Q: The target is the transcriptional regulator MraZ from a Planctomycetota bacterium: MVFTGESFHSLDTKHRVFVPKRFQNVLGSAADGPPKLVLTRGFENSLFLFSISGFSAVLRRLKTQPFGGPRMRNMQRRFFSNVHETQLDASGRVVLPEKLRRYAEIQKEVVMVGVADRAEIWDRARWERFDEEGADEYDELDVVLTGDAYVEEPQSDETSLT

The starting minibinder is: SEEEDVEEAEEIMEYLRSFIKNNDVDNADEILAELGEYLQAADEVAEELEDSEDEEVQELLDELLDLMEKAFHRQFDLAVKAEAREALEAAQ

A model of the two together, with the target as the first chain:
């Protein structure tokens, strides 16, 4: 199962946001509780939302020395202080930590976008501006993913955002 | 010597600047392994230089540390892109 689709949500007064049921299904269940997930900084001042297994797969590609000198340890601490392992509450919501909300410039309205191995969380106003500005890049990705066979079937939005 | 350490630091910094701009997802695992070696070398040369009383060396060290941090974060970005490509291929 992969993260797909786009949905719009609002933060509540405790800075929680509903995670769409289809994303909850991708997260799966912990053996004894609500789904666990990882929130991190993303590209372009967005946030990433990973399943535990998805985040672990990314970590396996990293080749840093875990017990380097003081400078490497400090960089590791600064990086991992922005990695938040957490879980959904009983209503399927997750708290967005203040540090991540500041990085992503999230006010109240968010967009959640599935991008296969992860989801992205964006401030809605920034998403609308980014999506408009990135139309050409999105069209290139759509052509690469779907091939030229879909030229007449128009670059379908179900795989990309153009 | 300190002069040799400065030259090594400058060579490492040139590599790190190049890495930070590298978008080659196809060779991500090889690139990430190479970066790991350079980050360790950077850490070692920074340790050799940290007690220098030369202000120009301290400025160089500050720049090296900034590049190390940027490259450290950039390796995560490259790893995410590589995993995303494989996840899309596996999902078909």
């Amino acid at each position: 199962m992969v993260f797909t689709g786009e949905s719009f949500h609002s933060l509540d007064t405790k800075h929680r946001v509903f995670v769409p049921k289809r994303f909850q299904n991708v997260l799966g269940s912990a053996a004894d509780g609500p789904p666990k997930l990882v929130l991190t900084r993303g590209f372009e001042n967005s946030l990433f939302l990973f399943s535990i297994s998805g985040f672990s797969a990314v970590l396996r590609r990293l080749k840093t020395q875990p017990f380097g000198g003081p400078r490497m340890r400090n960089m590791q601490r600064r990086f991992f202080s922005n990695v938040h392992e957490t879980q959904l509450d009983a209503s399927g919501r997750v708290v967005l930590p203040e540090k991540l909300r500041r990085y992503a410039e999230i006010q109240k309205e968010v967009v959640m976008v599935g991008v296969a191995d992860r989801a992205e969380i964006w401030d809605r106003a920034r998403w609308e501006r980014f999506d408009e500005e990135g139309a050409d890049e999105y069209d290139e990705l759509d052509v690469v993913l779907t091939g030229d066979a879909y030229v007449e079937e128009p670059q379908s939005d179900e795989t990309s955002l153009t | 010597s300190e002069e040799e350490d400065v030259e090594e630091a400058e060579e490492i910094m040139e590599y790190l600047r190049s890495f930070i701009k590298n978008n080659d997802v196809d060779n991500a695992d090889e690139i990430l392994a190479e970066l790991g070696e350079y980050l360790q070398a950077a850490d070692e040369v920074a340790e050799e230089l940290e007690d220098s009383e030369d202000e120009e060396v301290q400025e160089l060290l500050d720049e090296l540390l900034d590049l190390m941090e940027k490259a450290f974060h950039r390796q995560f970005d490259l790893a995410v892109k590589a995993e995303a490509r494989e996840a899309l291929e596996a999902a078909q």

Where does it sit?

A: Its second and third helices lie across a hydrophobic surface that includes target Phe43, Phe48, Val58, Met75 and Phe79, bordered by target Arg61, Arg71, Arg78 and Arg118. All structures and outcomes here are computed, not measured.

Q: Binder Met68 touches target Met75, and binder Asp77 touches target Phe43. Where does Met68Leu + Asp77Ile land relative to the start?

A: Below it in the predictions, so the start remains the incumbent. Both new residues keep those partners, while binder Glu69 loses target Met75. The contacts offer no clear explanation.

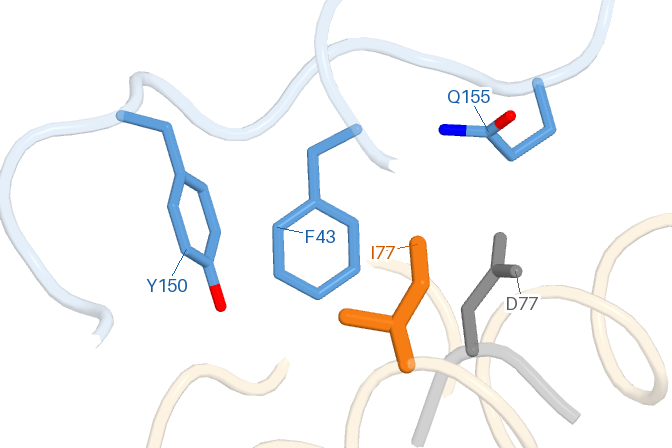
Asp77Ile near target Phe43, with the old side chain gray, the new one orange and target residues blue. These views use one predicted model apiece and draw its polar contacts as dashes; the text goes by what most predictions agree on, which may be fewer bonds.

Q: Binder Ala28 has no steady contact, and Ala84 grazes target Asp117 and Arg118. Does Ala28Leu + Ala84Glu leave binding intact?

A: Yes, and predicted binding improves, so both changes carry forward. Glu84 rests against target Val115 and forms a salt bridge with target Arg118, while Leu28 only brushes target Arg61. The new charge pair is the likelier cause, though neither change is isolated.

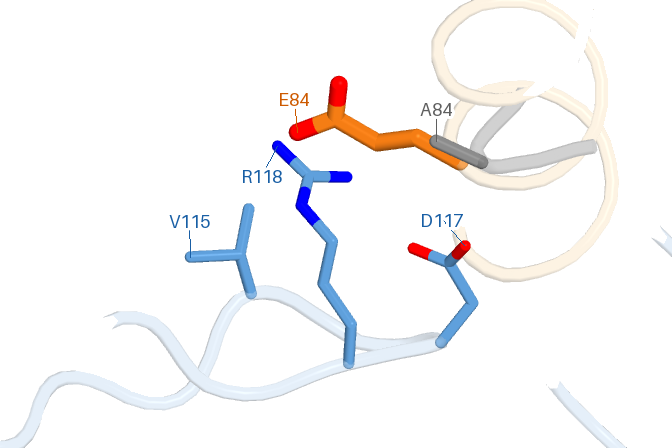
Ala84Glu with target Val115, Asp117 and Arg118.

Q: Should Leu28Gln + Phe76Val + Val80Met + Lys81Tyr be avoided? Leu28 brushes target Arg61, Phe76 and Val80 nestle around target Phe48 and Val58, and Lys81 touches target Phe43.

A: Yes, predicted binding drops sharply. Val76 loses target Phe48, Phe50, Phe55 and Val58, Met80 and Tyr81 leave target Phe43, and Gln28 has no steady partner. Removing the large ring probably leaves the hydrophobic pocket underfilled.

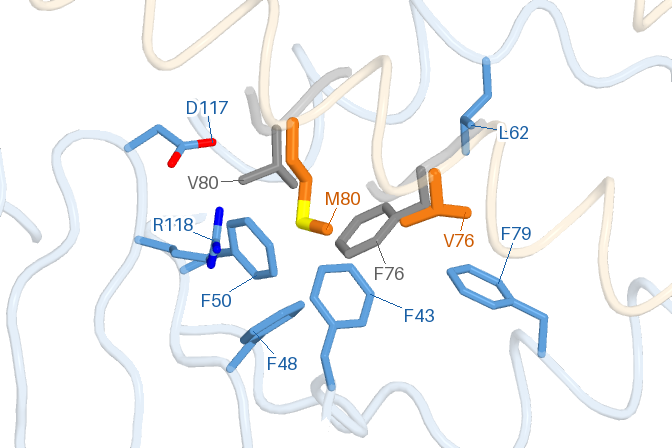
Val80Met + Phe76Val among target Phe43, Phe48, Phe50 and Phe79, with the old binder laid onto the new pose.

Q: Binder Gln75 touches target Leu62, Glu83 pairs with target Arg61, and Ala87 meets target Asp117. Tighter or looser binding after Gln75Asp + Glu83Gln + Ala87Lys?

A: Much looser, as modelled. Asp75 gains a hydrogen bond to target Thr64, and Lys87 touches target Asp117 without a salt bridge. Neutral Gln83 gives up the bridge to target Arg61, a plausible cost.

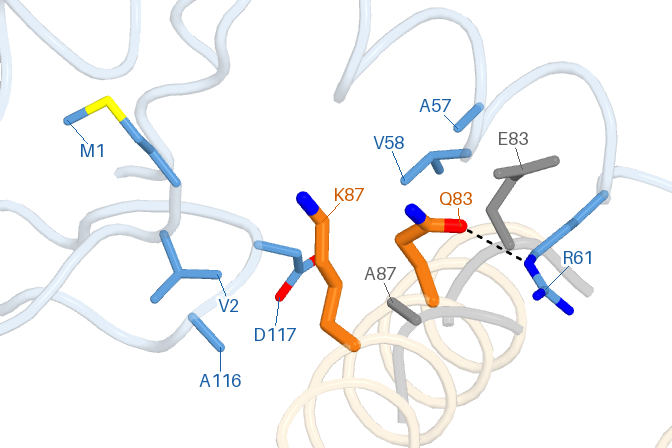
Glu83Gln + Ala87Lys with target Ala57, Val58, Arg61 and Asp117.

Q: Binder Ala79 touches target Arg61, and Glu84 pairs with target Arg118. Where does Ala79Leu + Glu84Tyr land relative to the incumbent?

A: Below it, by prediction. Leu79 adds target Val58 and Leu62, and Tyr84 reaches target Leu141. The extra packing apparently fails to make up for the lost salt bridge.

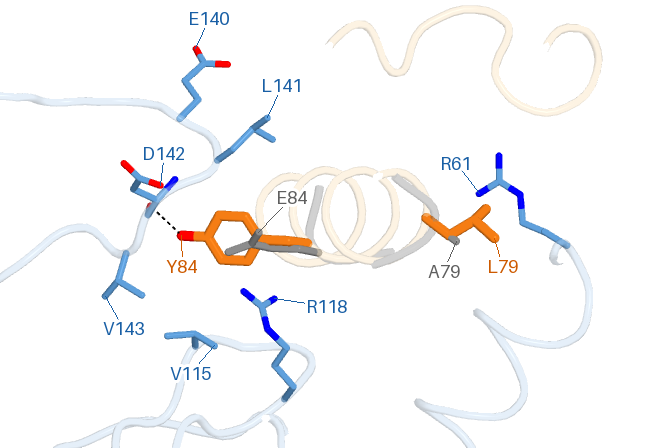
Glu84Tyr + Ala79Leu with target Arg61, Val115, Arg118 and Leu141.

Q: With binder Asp77 against target Phe43 and Glu84 against target Val115 and Arg118, does Asp77Ile + Glu84Ala leave binding intact?

A: No, it impairs predicted binding. Ile77 keeps target Phe43, but Ala84 hardly reaches the target. This again suggests that the acid at 84 matters.

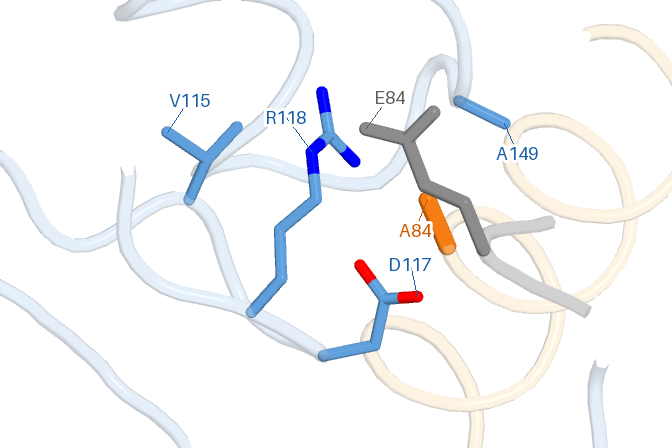
Glu84Ala with target Val115, Asp117 and Arg118.

Q: Should Ala46Gln + Ala79Tyr + Val80Trp + Ala82Tyr be avoided? Ala46 touches target Arg71, Ala79 and Ala82 touch target Arg61, and Val80 sits in the hydrophobic patch.

A: Yes, computed binding falls steeply. The binder cannot be placed reliably, so its new contacts are unknown. Large rings may simply crowd these close-fitting positions.

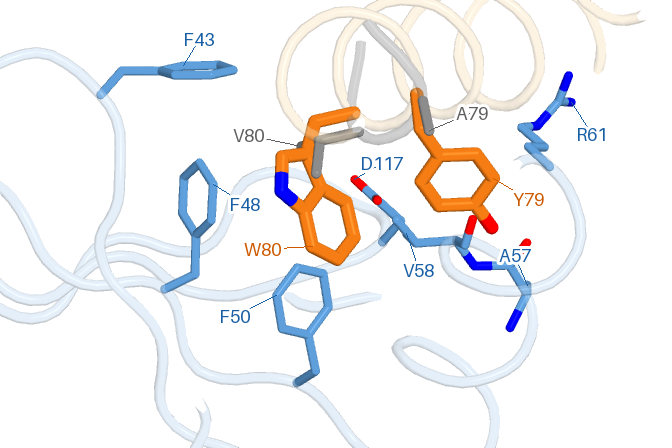
Val80Trp + Ala79Tyr laid onto the incumbent's pose, near target Phe48, Val58 and Arg61.

Q: Binder Ala79 still meets target Arg61, and Val80 meets target Phe43, Phe48, Val58 and Arg118. Tighter or looser after Ala79Asp + Val80Gln?

A: Far looser in the prediction. Asp79 pairs with target Arg61 and Gln80 hydrogen-bonds to target Arg118, but the binder shifts and its Phe76 loses target Phe55. Burying polar groups here probably costs more than their bonds return.

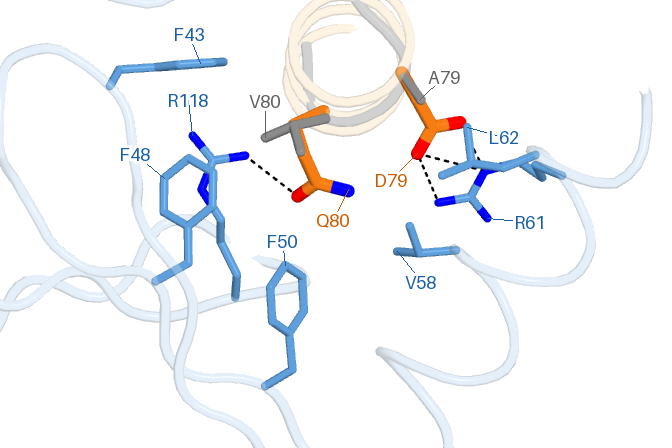
Val80Gln + Ala79Asp with target Phe48, Arg61 and Arg118, with the old binder laid onto the new pose.

Q: Where does Ile12Val + Leu32Phe + Leu65Asp + Asp77Ile land? Ile12 has no steady contact, and the others touch target Leu62, Arg71 and Phe43, respectively.

A: Above the incumbent in predicted binding, so it takes over. Asp65 forms a salt bridge with target Arg71, and Ile77 covers target Gly42, Phe43 and Phe48. Val12 stays off the interface and Phe32 only skims it. Charge pairing and nonpolar packing may both help, but Asp77Ile also appears in two losing variants, so it cannot take the credit alone.

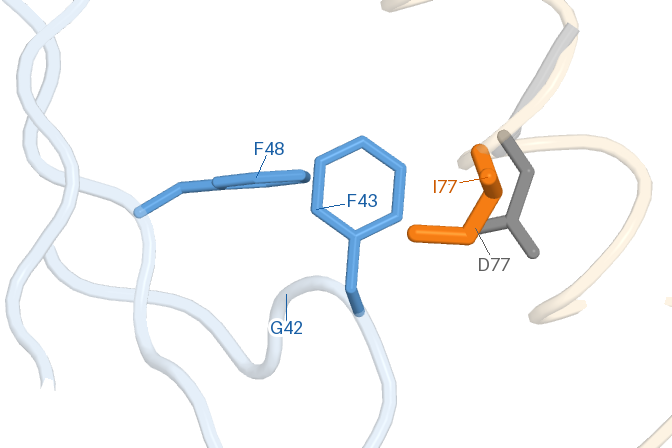
Asp77Ile with target Gly42, Phe43 and Phe48.

Q: Binder Leu61 and Asp65 contact target Arg71, and Glu69 pairs with target Arg41 and Arg78. Does Leu61Asp + Asp65Lys + Glu69Gly leave binding intact?

A: No, modelled binding suffers badly. Asp61 pairs with target Arg71, but Lys65 puts a positive charge beside that arginine, and Gly69 loses its salt bridges and packing. Repulsion and glycine's weak preference for helices are likely contributors.

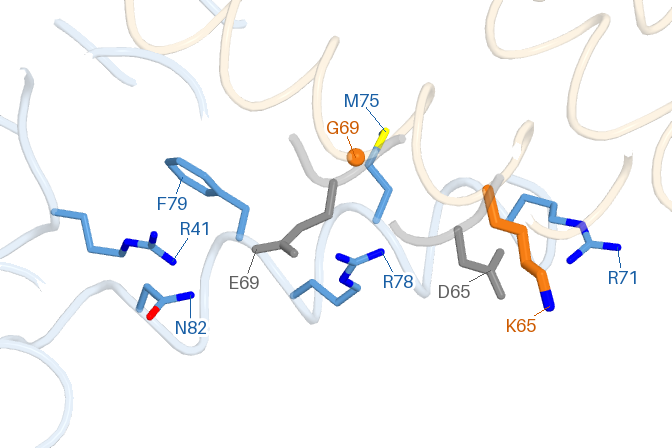
Glu69Gly + Asp65Lys with target Arg41, Arg71, Met75 and Arg78.

Q: Should Glu69Val + Lys81Met + Ala87Leu be avoided? Glu69 has those same salt bridges, Lys81 touches target Phe43, and Ala87 grazes target Ala116 and Asp117.

A: No, it boosts predicted binding and becomes the incumbent. Val69 lies against target Met75 and Arg78, Met81 against target Phe43, and Leu87 against target Asp117. Nonpolar packing seems able to make up for the bridges at 69.

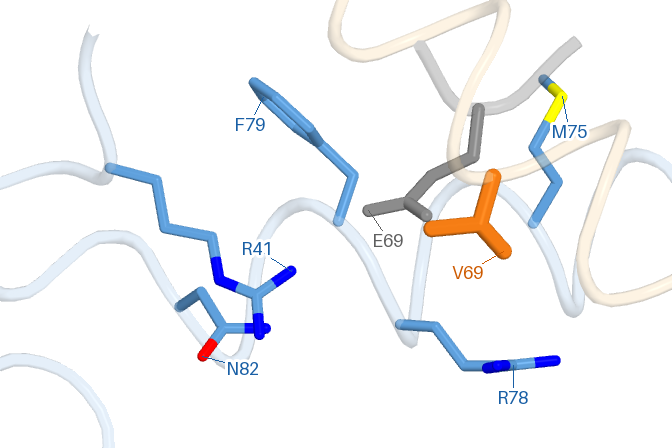
Glu69Val with target Arg41, Met75 and Arg78.

Q: Binder Asp66 pairs with target Arg78, Met81 and Leu87 sit as just described, and Arg85 has no steady partner. Tighter or looser after Asp66Glu + Met81Phe + Arg85Asp + Leu87Tyr?

A: Looser, as computed. Glu66 and Phe81 keep the old partners, Asp85 finds none, and Tyr87 adds contacts, including a hydrogen bond to the backbone of target Met1. These contacts don't explain the decline.

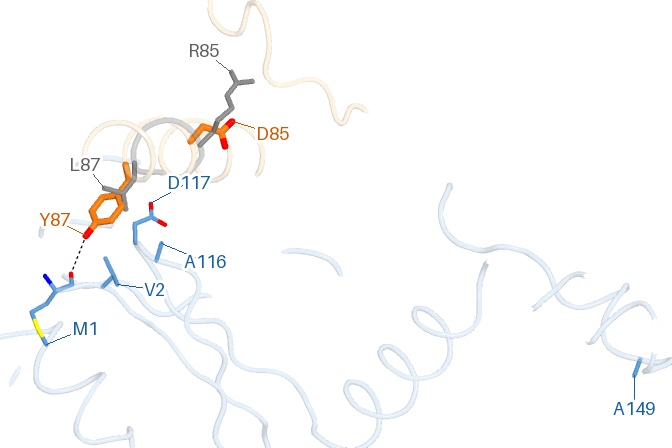
Leu87Tyr + Arg85Asp with target Met1, Val2, Ala116 and Asp117.

Q: Where does Leu61Ala + Arg74Tyr + Glu83Arg + Glu89Ala land? Leu61 grazes target Arg71, Arg74 grazes target Leu145, Glu83 pairs with target Arg61, and Glu89 has no steady contact.

A: Far below the incumbent in the predictions. Arg83 pairs with target Asp117 instead of Arg61, and the other new residues make no steady contact. As with Glu83Gln, losing the original bridge is a likely cause.

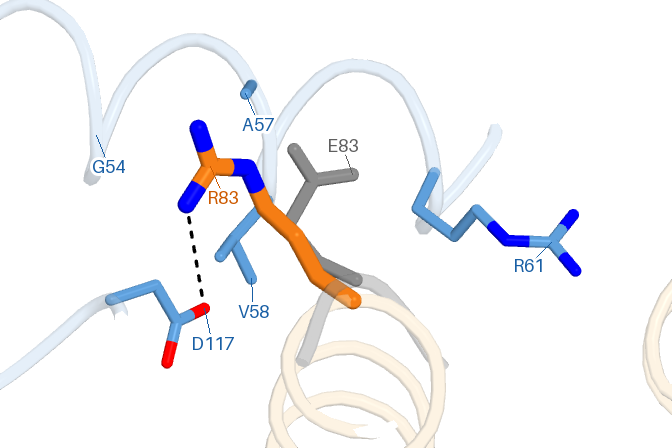
Glu83Arg with target Ala57, Arg61 and Asp117.

Q: Does Arg74Lys + Gln75Leu + Met81Leu + Arg85Gln leave binding intact? Gln75 hydrogen-bonds to the backbone of target Leu62, Met81 touches target Phe43, and the two arginines make little or no contact.

A: No, predicted binding is greatly impaired. The binder shifts, Leu75 loses contact, and Leu81 moves to target Asp117 and Arg118. A leucine side chain cannot form the glutamine's hydrogen bond, which may help hold the helix in place.

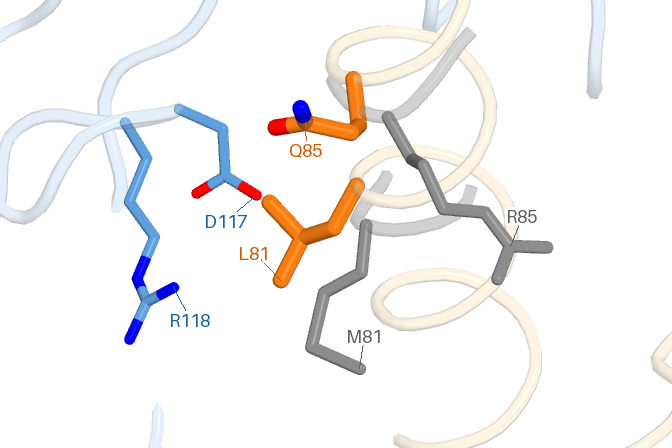
Met81Leu + Arg85Gln near target Asp117 and Arg118, with the old binder laid onto the new pose.

Q: Should Phe72Ile + Glu84Asp + Glu86Gln be avoided? Phe72 touches target Met75 and Phe79, Glu84 touches target Val115 and Arg118, and Glu86 pairs with target Arg61.

A: Yes, expected binding drops a long way. Ile72 keeps its partners with a smaller side chain. Asp84 keeps its salt bridge but misses target Val115, and Gln86 trades its bridge for a hydrogen bond. Several modest losses may add up.

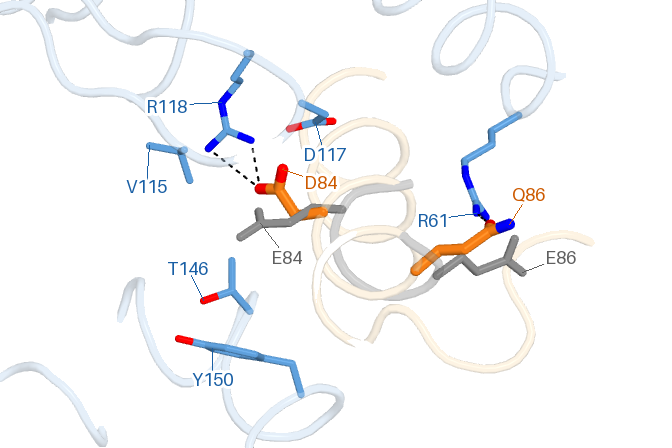
Glu84Asp + Glu86Gln with target Arg61, Val115, Asp117 and Arg118.

Q: Which design comes out best?

A: The one carrying Ile12Val + Ala28Leu + Leu32Phe + Leu65Asp + Glu69Val + Asp77Ile + Lys81Met + Ala84Glu + Ala87Leu. Its interface is modelled confidently, and it is predicted to bind far better than the start: SEEEDVEEAEEVMEYLRSFIKNNDVDNLDEIFAELGEYLQAADEVAEELEDSEDEEVQELLDELDDLMVKAFHRQFILAVMAEERELLEAAQ

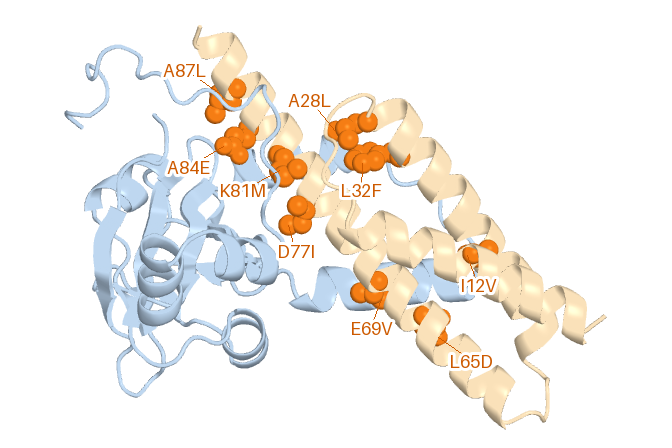
The final complex, with the target pale blue, the binder pale orange and side chains that differ from the start as orange spheres.

Q: What does this target want from a binder?

A: The changes come in groups, so individual roles are inferred. The predictions favor a nonpolar center on the binder's third helix: rings at Phe72 and Phe76, compact Ala79 and Val80, and Val69, Ile77 and Met81 alongside. Binder Gln75 supplies a hydrogen bond to the target's backbone.

Around that center, they favor acids facing arginines: binder Asp65 for target Arg71, Asp66 for target Arg78, Glu83 and Glu86 for target Arg61, and Glu84 for target Arg118. They disfavor variants that shrink the central rings, put very bulky or polar residues at 79 and 80, place glycine at 69, or remove or reverse the charge at 65, 83, 84 or 86.